# Nanobody substitutions against a bacterial tautomerase enzyme

Target, tautomerase enzyme from Bacteria: MAYIEIFPKSAAAQAQLTECCAQLMEMLQDAVRSVFKVPEHDIIIELDQCKVLAFNASAVRAAAVPDVAIKVSTSDVELRPEFQALCDQIVSGWNAQFGDSLGVEVWVSVIEAWGCNLSFD

Starting nanobody, numbered sequentially along the chain: QVQLQESGGGLVQAGGSLRLSCAASGRTTSILAMGWFRQAPGKEREFVAAIAMLGGVTKYVDSVKGRFTISRDNSKNTVYLEMNSLKPEDTAVYYCGALTIVTDKLLDPEEYDYWGQGTQVTVSS

The predicted pose of the binder on its target:
Amino acid sequence: MAYIEIFPKSAAAQAQLTECCAQLMEMLQDAVRSVFKVPEHDIIIELDQCKVLAFNASAVRAAAVPDVAIKVSTSDVELRPEFQALCDQIVSGWNAQFGDSLGVEVWVSVIEAWGCNLSFD
Amino acid sequence: QVQLQESGGGLVQAGGSLRLSCAASGRTTSILAMGWFRQAPGKEREFVAAIAMLGGVTKYVDSVKGRFTISRDNSKNTVYLEMNSLKPEDTAVYYCGALTIVTDKLLDPEEYDYWGQGTQVTVSS
């Protein structure tokens, strides 16, 4: 399973990504499917609607704050060798689509998770 | 999966203008870029212009910069090439291509998965 969270850092970035969300979904699914070899039905993608409360000061001074952050999570530790390739694929595809209009930062991680579902008849 | 249909080609005098259209159908949400390429007799297919479908980034070959404009209408899944100040060296068959893979090589015809039939543009002196 791969879980993709997209964090636009401004209302303008959020609106722009919302207008192209179907194509954005296809692009990210293709990147994860091709690099992680995960089938499409095991890929979850969420476009977040959040407000940024703070940025780190060194990034602000360097004008290096990204317009969008993307976090990719997997429970499969065996995919770690593919993490850099996935980052490169997403960043390369993103820059081809948005150029200088939206900067992106990509994080890929392994998660260990314990969860359960409750259902009531 | 994706079908492309070009239109708008024809015969025009040097200095004239044409607008080419490329209508996409099928699984159009998979298209990440659309491009125009051209092939003159005895030459290889060369890049003319491309547009990224998400962010609208445009790329042009240097010989057409300032004369040609690529644009897109997402509601119709149609891409246009406005060709102004046409020259005899612009004479070629113009092909529309659709790119459906994640790549930064929008100028490379080998990255494009789908092609139209082509439309002839002839510029007389």
């Amino acid at each position: 399973m791969a879980y993709i969270e997209i964090f636009p850092k401004s209302a303008a970035a959020q609106a722009q990504l919302t207008e192209c969300c179907a194509q954005l979904m296809e692009m990210l699914q293709d990147a994860v499917r091709s690099v992680f070899k995960v089938p499409e039905h095991d890929i979850i993608i969420e476009l977040d609607q959040c407000k940024v409360l703070a940025f780190n000061a060194s990034a602000v001074r360097a004008a290096a704050v990204p317009d969008v952050a993307i976090k990719v999570s997997t429970s499969d530790v065996e995919l770690r060798p593919e993490f850099q390739a996935l980052c490169d694929q997403i960043v390369s595809g993103w820059n081809a689509q948005f150029g200088d209009s939206l900067g992106v930062e990509v994080w890929v991680s392994v998660i260990e998770a314990w969860g359960c579902n409750l259902s009531f008849d | 999966q994706v079908q492309l249909q070009e239109s708008g080609g024809g015969l025009v005098q040097a200095g004239g203008s044409l607008r080419l259209s490329c209508a996409a159908s099928g699984r159009t949400t998979s298209i990440l870029a659309m491009g125009w390429f051209r092939q003159a007799p005895g030459k290889e297919r060369e890049f003319v212009a491309a547009i990224a479908m998400l962010g609208g980034v445009t790329k042009y070959v240097d010989s057409v910069k300032g004369r040609f404009t690529i644009s897109r209408d997402n509601s119709k899944n149609t891409v246009y090439l406005e060709m102004n100040s046409l020259k005899p060296e612009d004479t070629a068959v113009y092909y529309c291509g659709a790119l459906t893979i994640v790549t930064d090589k929008l100028l490379d015809p080998e990255e494009y998965d789908y092609w139209g039939q082509g439309t002839q543009v002839t510029v007389s002196s």

Every structure, contact and binding outcome here is computed; nothing has been measured in a laboratory.

## Ser30→Asp/Val102→Thr

What happens when two loops change together? In CDR1, binder Ser30 makes only slight contact with target Glu26. In CDR3, binder Val102 lies against target Met27, Asp30, Ala31 and Gln89, and its backbone hydrogen-bonds to Asp30.

Prediction: the variant is expected to be a much weaker binder than the starting design, which remains the template. The model finds no dependable placement for it. Asp30 may put negative charge too near target Glu26, but the pair is tested together, so neither substitution can be singled out.

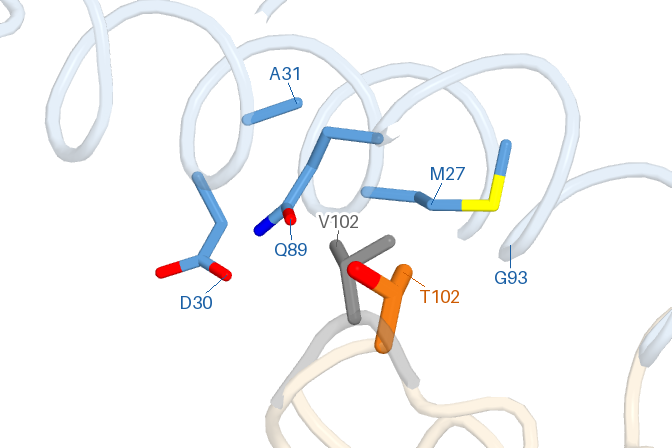
Close-up of Val102→Thr near target Met27, Asp30, Ala31, Gln89 and Gly93, with the old side chain gray, the new one orange and target residues blue. Only one of the repeated predictions is pictured each time, with dashes for its possible hydrogen bonds; the text follows the consensus of the predictions, so the two can differ.

## Ala52→Pro/Gly55→Val

Can CDR2 take two new backbone shapes? Binder Ala52 rests on target Gln97, while binder Gly55 forms a backbone-to-backbone hydrogen bond with that same residue.

Prediction: this pair is predicted to be very harmful, and the template is unchanged. No trustworthy pose emerges, so the new contacts are unknown. Proline and valine are both bulkier and less flexible than the residues they replace, which may disturb the loop beside Gln97.

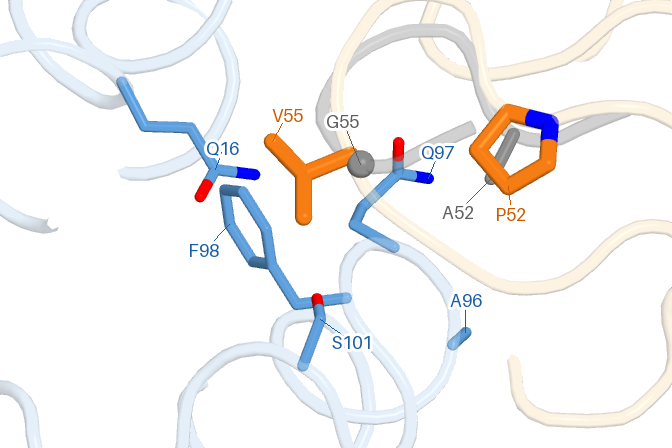
Close-up of Ala52→Pro and Gly55→Val near target Gln16, Ala96, Gln97, Phe98 and Ser101.

## Leu54→Trp/Val57→Lys

What if CDR2 gains a large aromatic ring and a positive charge? Binder Leu54 touches target Cys20, Gln23, Leu24, Gln97 and Phe98, and its backbone hydrogen-bonds to Gln97. Binder Val57 sits against target Phe98.

Prediction: a much weaker binder is expected, so both original residues stay in the template. The predicted complex is too uncertain to read contacts from. Tryptophan may be too large for the space leucine fills, though lysine's charge could equally be at fault.

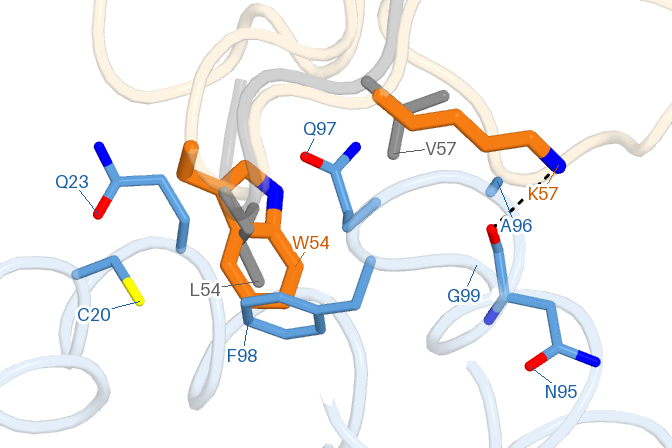
Close-up of Leu54→Trp and Val57→Lys near target Cys20, Gln23, Asn95, Ala96, Gln97, Phe98 and Gly99.

## Gly55→Pro

How does CDR2 respond to proline alone at position 55? The binder's glycine here shares a backbone-to-backbone hydrogen bond with target Gln97.

Prediction: the substitution is predicted to be very harmful, and the template keeps Gly55. Its binding pose cannot be relied on. With no second change to share the blame, the likely cause is proline's rigidity where glycine is flexible and small.

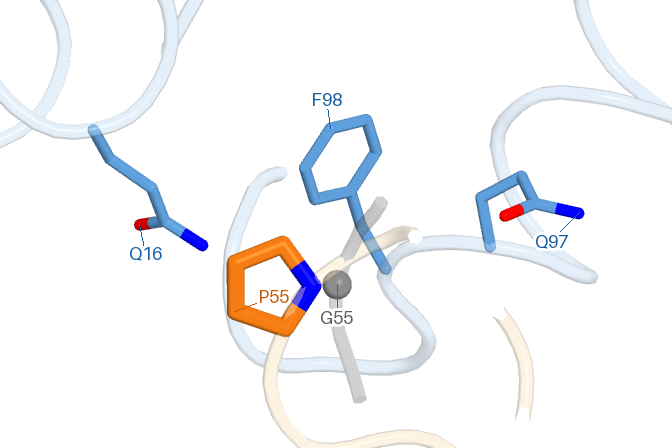
Close-up of Gly55→Pro near target Gln16, Gln97 and Phe98.

## Thr103→Tyr

Is there room for an aromatic side chain in the middle of CDR3? Binder Thr103 only grazes target Gly93 and Ala96.

Prediction: the variant is expected to be a much weaker binder, leaving the template as it was. The model gives no pose worth interpreting. Tyrosine is far larger than threonine, so crowding is a reasonable inference, even though the original residue contributes little contact of its own.

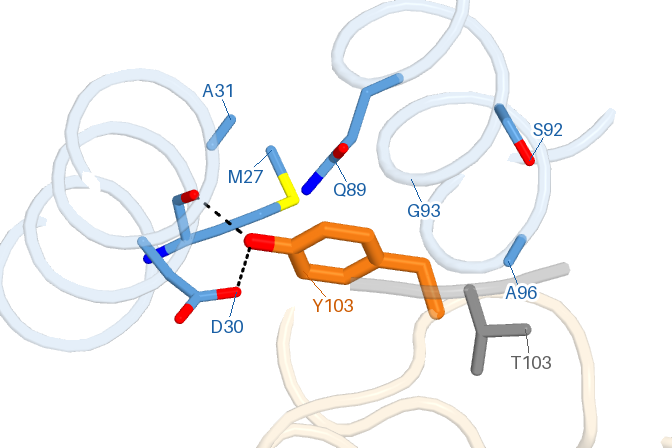
Close-up of Thr103→Tyr near target Met27, Asp30, Ala31, Gln89, Ser92, Gly93 and Ala96.

## Ala52→Leu/Thr103→Glu

What follows from a larger greasy residue in CDR2 and an acid in CDR3? Binder Ala52 rests on target Gln97; binder Thr103 lightly meets target Gly93 and Ala96.

Prediction: together these are predicted to be very harmful, and neither is carried forward. Where the variant would sit on the target is unclear. Both new side chains are larger than the old ones, which may be the difficulty, but the result does not separate them.

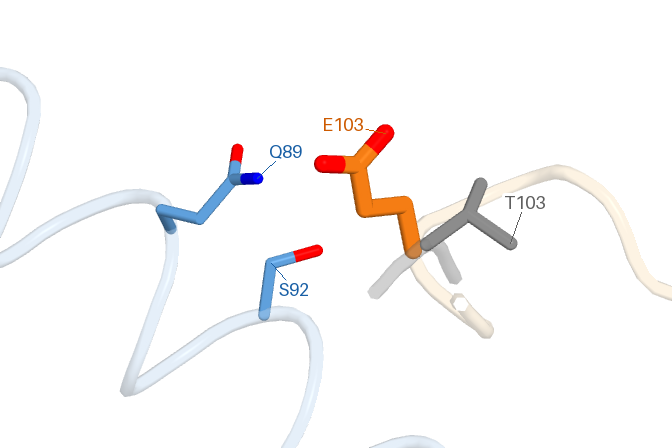
Close-up of Thr103→Glu near target Gln89 and Ser92.

## Gly55→Arg/Asp104→Thr

Could a long positive side chain in CDR2 pair well with the loss of an acid in CDR3? Binder Gly55 bonds backbone to backbone with target Gln97. Binder Asp104 touches target Ser92 and hydrogen-bonds to it.

Prediction: a much weaker binder is expected, and the template stands. No settled arrangement is modelled. Arginine's bulk at a glycine position is one plausible cause; the loss of Asp104's charge is another, and this variant cannot tell them apart.

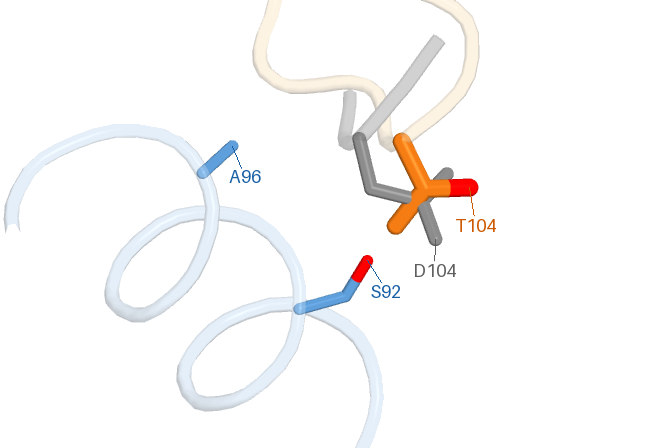
Close-up of Asp104→Thr near target Ser92 and Ala96.

## Leu32→Asn/Ile101→Val

Does CDR1 need a greasy residue at position 32? Binder Leu32 lies on target Met27, and its backbone hydrogen-bonds to target Gln97. In CDR3, binder Ile101 has only marginal contact with target Asp30.

Prediction: the double change is predicted to be very harmful, so the template does not move. The modelled pose is not credible enough to show replacement contacts. Polar asparagine probably suits Met27 less well than leucine does, although the slight trimming at position 101 is not ruled out.

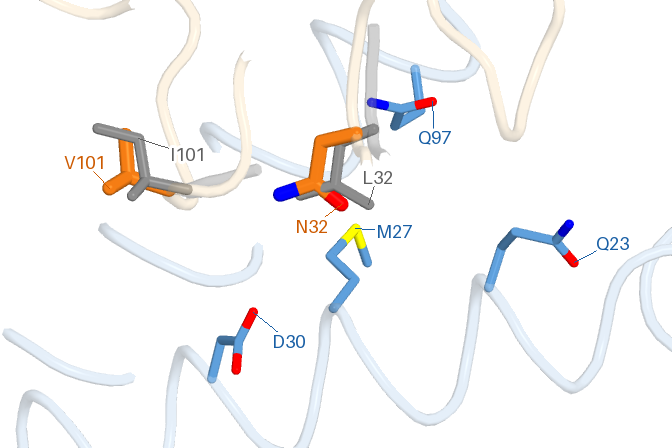
Close-up of Leu32→Asn and Ile101→Val near target Gln23, Met27, Asp30 and Gln97.

## Leu54→Thr/Val57→Ile

What if CDR2 loses greasy bulk at one position and gains a little at another? Binder Leu54 reaches target Cys20, Gln23, Leu24, Gln97 and Phe98, with a backbone hydrogen bond to Gln97. Binder Val57 touches target Phe98.

Prediction: the variant is expected to be a much weaker binder, and the starting design is still the template. Its position on the target remains unresolved. Threonine is smaller and more polar than leucine, so it may fill this mostly greasy site poorly; the role of Ile57 is unknown.

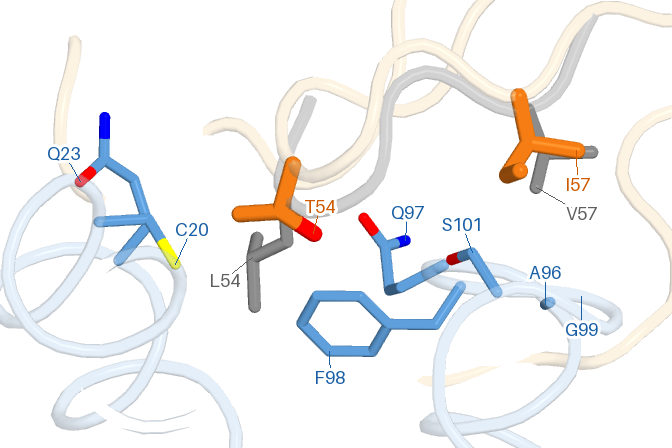
Close-up of Leu54→Thr and Val57→Ile near target Cys20, Gln23, Ala96, Gln97, Phe98, Gly99 and Ser101.

## Ser30→Lys/Leu32→Phe

How does CDR1 fare with a positive charge and an aromatic ring? Binder Ser30 slightly touches target Glu26. Binder Leu32 covers target Met27 and makes a backbone hydrogen bond to target Gln97.

Prediction: a stronger binder is expected, and both substitutions enter the template. Lys30 now contacts target Glu26 and forms a salt bridge with target Asp30, despite sitting near the like-charged Arg33. Phe32 keeps its earlier contacts and adds target Gly93 and Ala96. Opposite charges and a wider aromatic surface offer a likely explanation, with the credit shared. Elsewhere, binder Val102 loses its contact with Asp30.

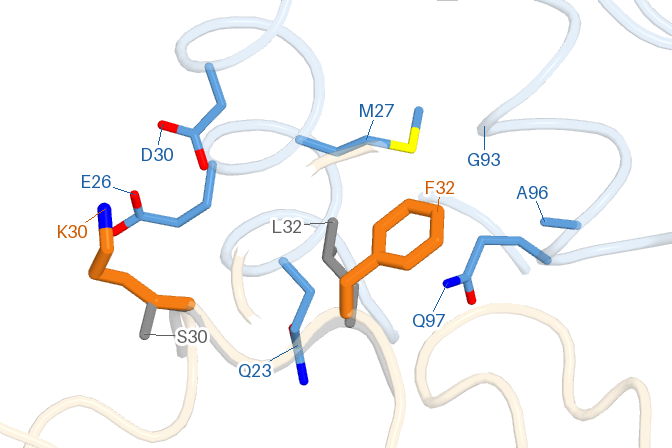
Close-up of Ser30→Lys and Leu32→Phe near target Gln23, Glu26, Met27, Asp30, Gly93, Ala96 and Gln97.

## Val57→His

What does histidine do at the end of CDR2? In the new template, binder Val57 touches target Gln97 and Phe98 and holds a backbone-to-backbone hydrogen bond with Gln97.

Prediction: this single substitution is predicted to be helpful, and His57 joins the template. The backbone bond and the Phe98 contact persist, while target Gly99 replaces Gln97 as a neighbor. Binder Leu54 also regains contact with Phe98, though Met53 loses a backbone hydrogen bond to Gln97. Histidine's aromatic ring may suit Phe98.

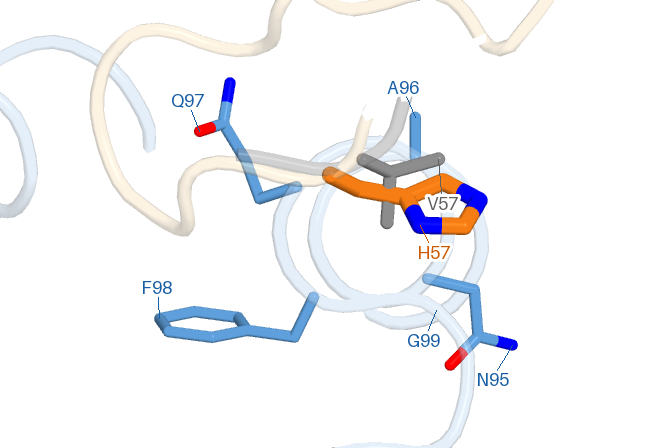
Close-up of Val57→His near target Asn95, Ala96, Gln97, Phe98 and Gly99.

## Phe32→Trp/Leu54→Tyr

Would still larger aromatic residues extend the surface in CDR1 and CDR2? Binder Phe32 touches target Met27, Gly93, Ala96 and Gln97. Binder Leu54 meets target Cys20, Gln23, Leu24, Met27, Gln97 and Phe98. Both have backbone hydrogen bonds to Gln97.

Prediction: the pair is predicted to be very harmful, and the template retains Phe32 and Leu54. The model cannot place this variant with confidence. Both new side chains are bigger, so a poor fit is likely, but which one matters more is unresolved.

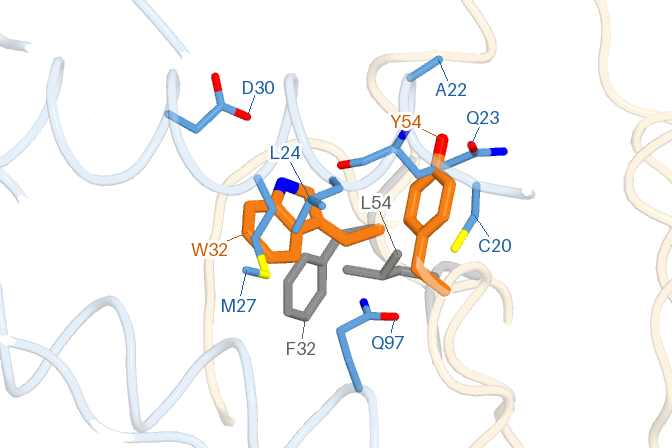
Close-up of Phe32→Trp and Leu54→Tyr near target Cys20, Ala22, Gln23, Leu24, Met27, Asp30 and Gln97.

## Val102→Ile/Leu107→Glu

What does slightly more greasy bulk at position 102 bring, alongside an acid further along CDR3? Binder Val102 touches target Met27 and Gln89, with a backbone hydrogen bond to Gln89. Binder Leu107 has no lasting contact with the target.

Prediction: the variant is expected to be a stronger binder, and both changes are kept. Ile102 reaches target Met27, Asp30, Ala31 and Gln89, although the backbone bond disappears. Its larger greasy side chain may account for the wider contact. Glu107 still touches nothing on the target, so its contribution is unclear.

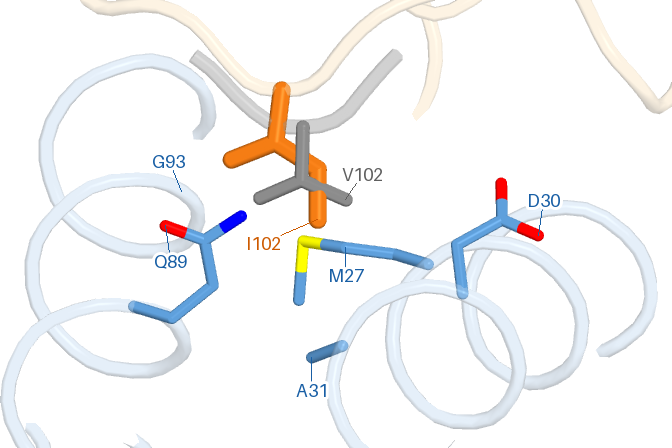
Close-up of Val102→Ile near target Met27, Asp30, Ala31, Gln89 and Gly93.

## Met53→Leu/Leu54→Ile

Can CDR2 exchange greasy residues for others of similar size? Binder Met53 has a backbone hydrogen bond to target Gln97. Binder Leu54 touches target Cys20, Gln23, Leu24, Met27, Gln97 and Phe98, and also bonds to Gln97 through its backbone.

Prediction: a weaker binder is expected, so the template keeps Met53 and Leu54. Leu53 has just a faint touch on target Gln23 and Gln97, while Ile54 preserves all the contacts of Leu54. Binder Phe32 loses target Gly93 and Ala96, which may matter, but the contacts do not fully explain the result.

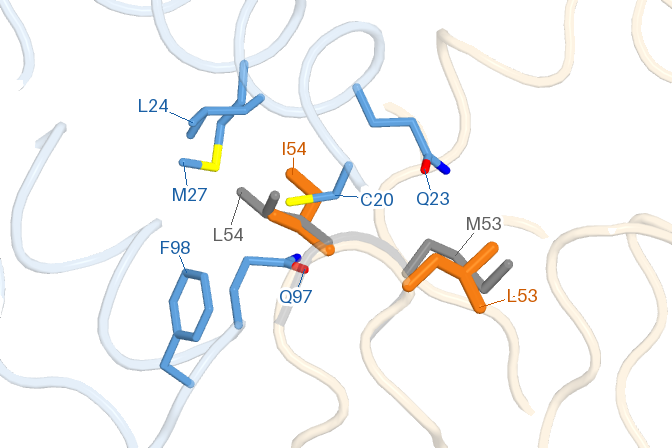
Close-up of Met53→Leu and Leu54→Ile near target Cys20, Gln23, Leu24, Met27, Gln97 and Phe98.

## Thr29→Ala/Leu106→Phe

What if CDR1 gives up a polar group while CDR3 gains a ring? Binder Thr29 sits on target Ala22 and hydrogen-bonds to target Glu26. Binder Leu106 has a glancing contact with target Ala96.

Prediction: the combination is predicted to be helpful, and both substitutions pass into the template. Ala29 still touches Ala22 but loses the bond to Glu26; Phe106 sits more firmly on Ala96. That added aromatic surface may outweigh the lost bond and a few lost contacts elsewhere, though the two effects are not isolated.

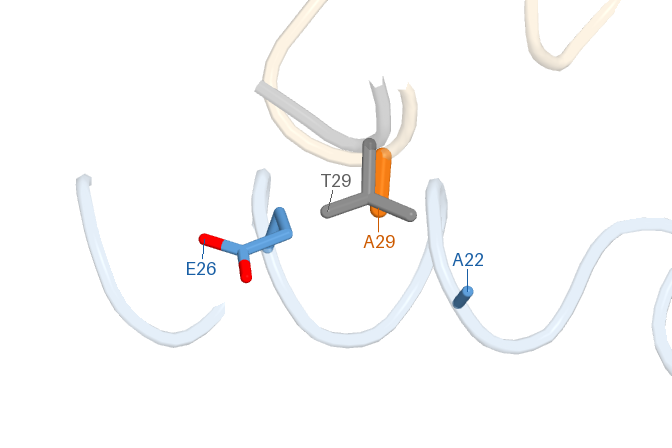
Close-up of Thr29→Ala near target Ala22 and Glu26.

## Phe32→Tyr/His57→Tyr

Do these two aromatic positions accept tyrosine? Binder Phe32 touches target Met27, Gly93, Ala96 and Gln97, with a backbone hydrogen bond to Gln97. Binder His57 touches target Phe98 and Gly99 and bonds backbone to backbone with Gln97.

Prediction: a much weaker binder is expected, and the template holds on to Phe32 and His57. No firm pose is available to explain why. Tyrosine brings a polar hydroxyl to position 32 and more bulk to position 57; either could be unfavorable.

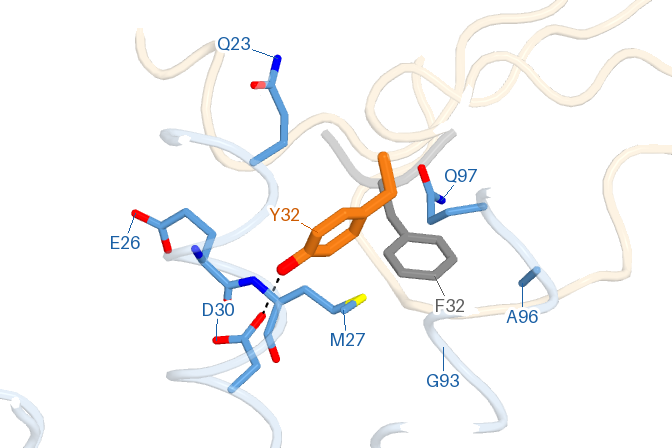
Close-up of Phe32→Tyr near target Gln23, Glu26, Met27, Asp30, Gly93, Ala96 and Gln97.

## Ala52→Trp/Gly55→Thr

Is there space in CDR2 for a very large residue beside a modest one? Binder Ala52 rests on target Gln97, and binder Gly55 makes a backbone hydrogen bond to it.

Prediction: the variant is predicted to be very harmful, and the template is unchanged. Its docking remains too doubtful to describe. Both substitutions add bulk close to Gln97, so crowding is the likely problem, without showing which contributes more.

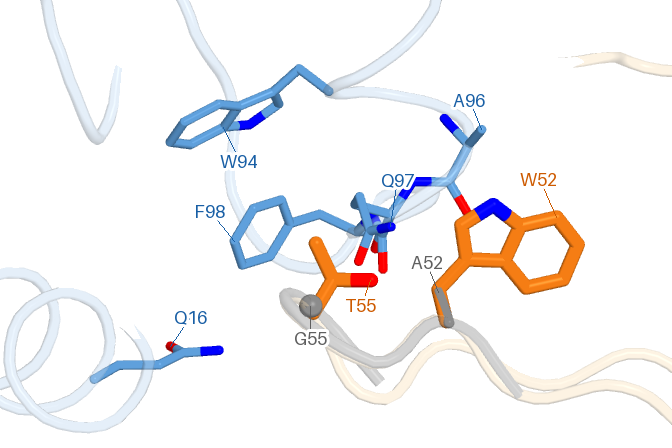
Close-up of Ala52→Trp and Gly55→Thr near target Gln16, Trp94, Ala96, Gln97 and Phe98.

## Which design leads overall?

The best design is the last template, carrying Thr29→Ala, Ser30→Lys, Leu32→Phe, Val57→His, Val102→Ile, Leu106→Phe and Leu107→Glu. It is expected to be a much stronger binder than the starting nanobody.

Final nanobody: QVQLQESGGGLVQAGGSLRLSCAASGRTAKIFAMGWFRQAPGKEREFVAAIAMLGGHTKYVDSVKGRFTISRDNSKNTVYLEMNSLKPEDTAVYYCGALTIITDKFEDPEEYDYWGQGTQVTVSS

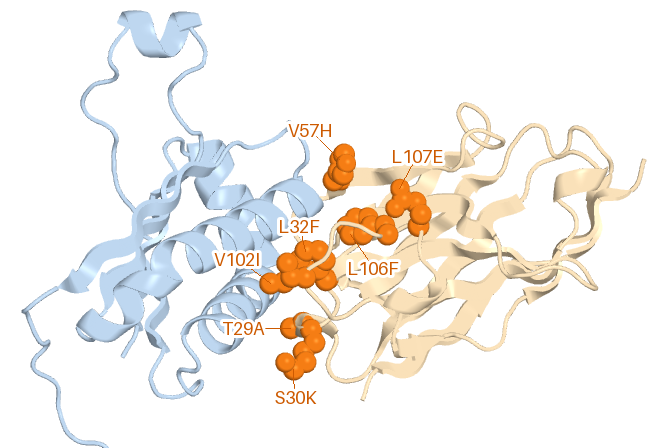
The whole final complex, with the target pale blue, the binder pale orange and the side chains that differ from the start shown as orange spheres.

## What does this target want from a binder?

The predictions favor a compact CDR2 around target Gln97. Gly55 is the clearest case: proline fails there alone, and valine, arginine and threonine fail in combinations. Small Ala52 is also favored, though its replacements are never tested alone. Leu54 suits the greasy patch near target Leu24, Met27 and Phe98; every variant replacing it is predicted to be weaker, always with a partner change. At position 57, histidine is favored on its own evidence.

In CDR1, the predictions favor phenylalanine at position 32 and a positive charge at position 30, near target Glu26 and Asp30, even with Arg33 close by. These two arrive together, so their shares are unknown. Asparagine, tryptophan and tyrosine at position 32 all appear in variants expected to be much weaker.

In CDR3, greasy side chains are favored at position 102, against target Met27, Ala31 and Gln89, and at position 106, against Ala96, again with shared credit. Thr103 is best left small, since tyrosine alone is predicted to be very harmful. Overall, the predictions advise against bulk at tight positions and against polar replacements where the binder meets greasy target residues.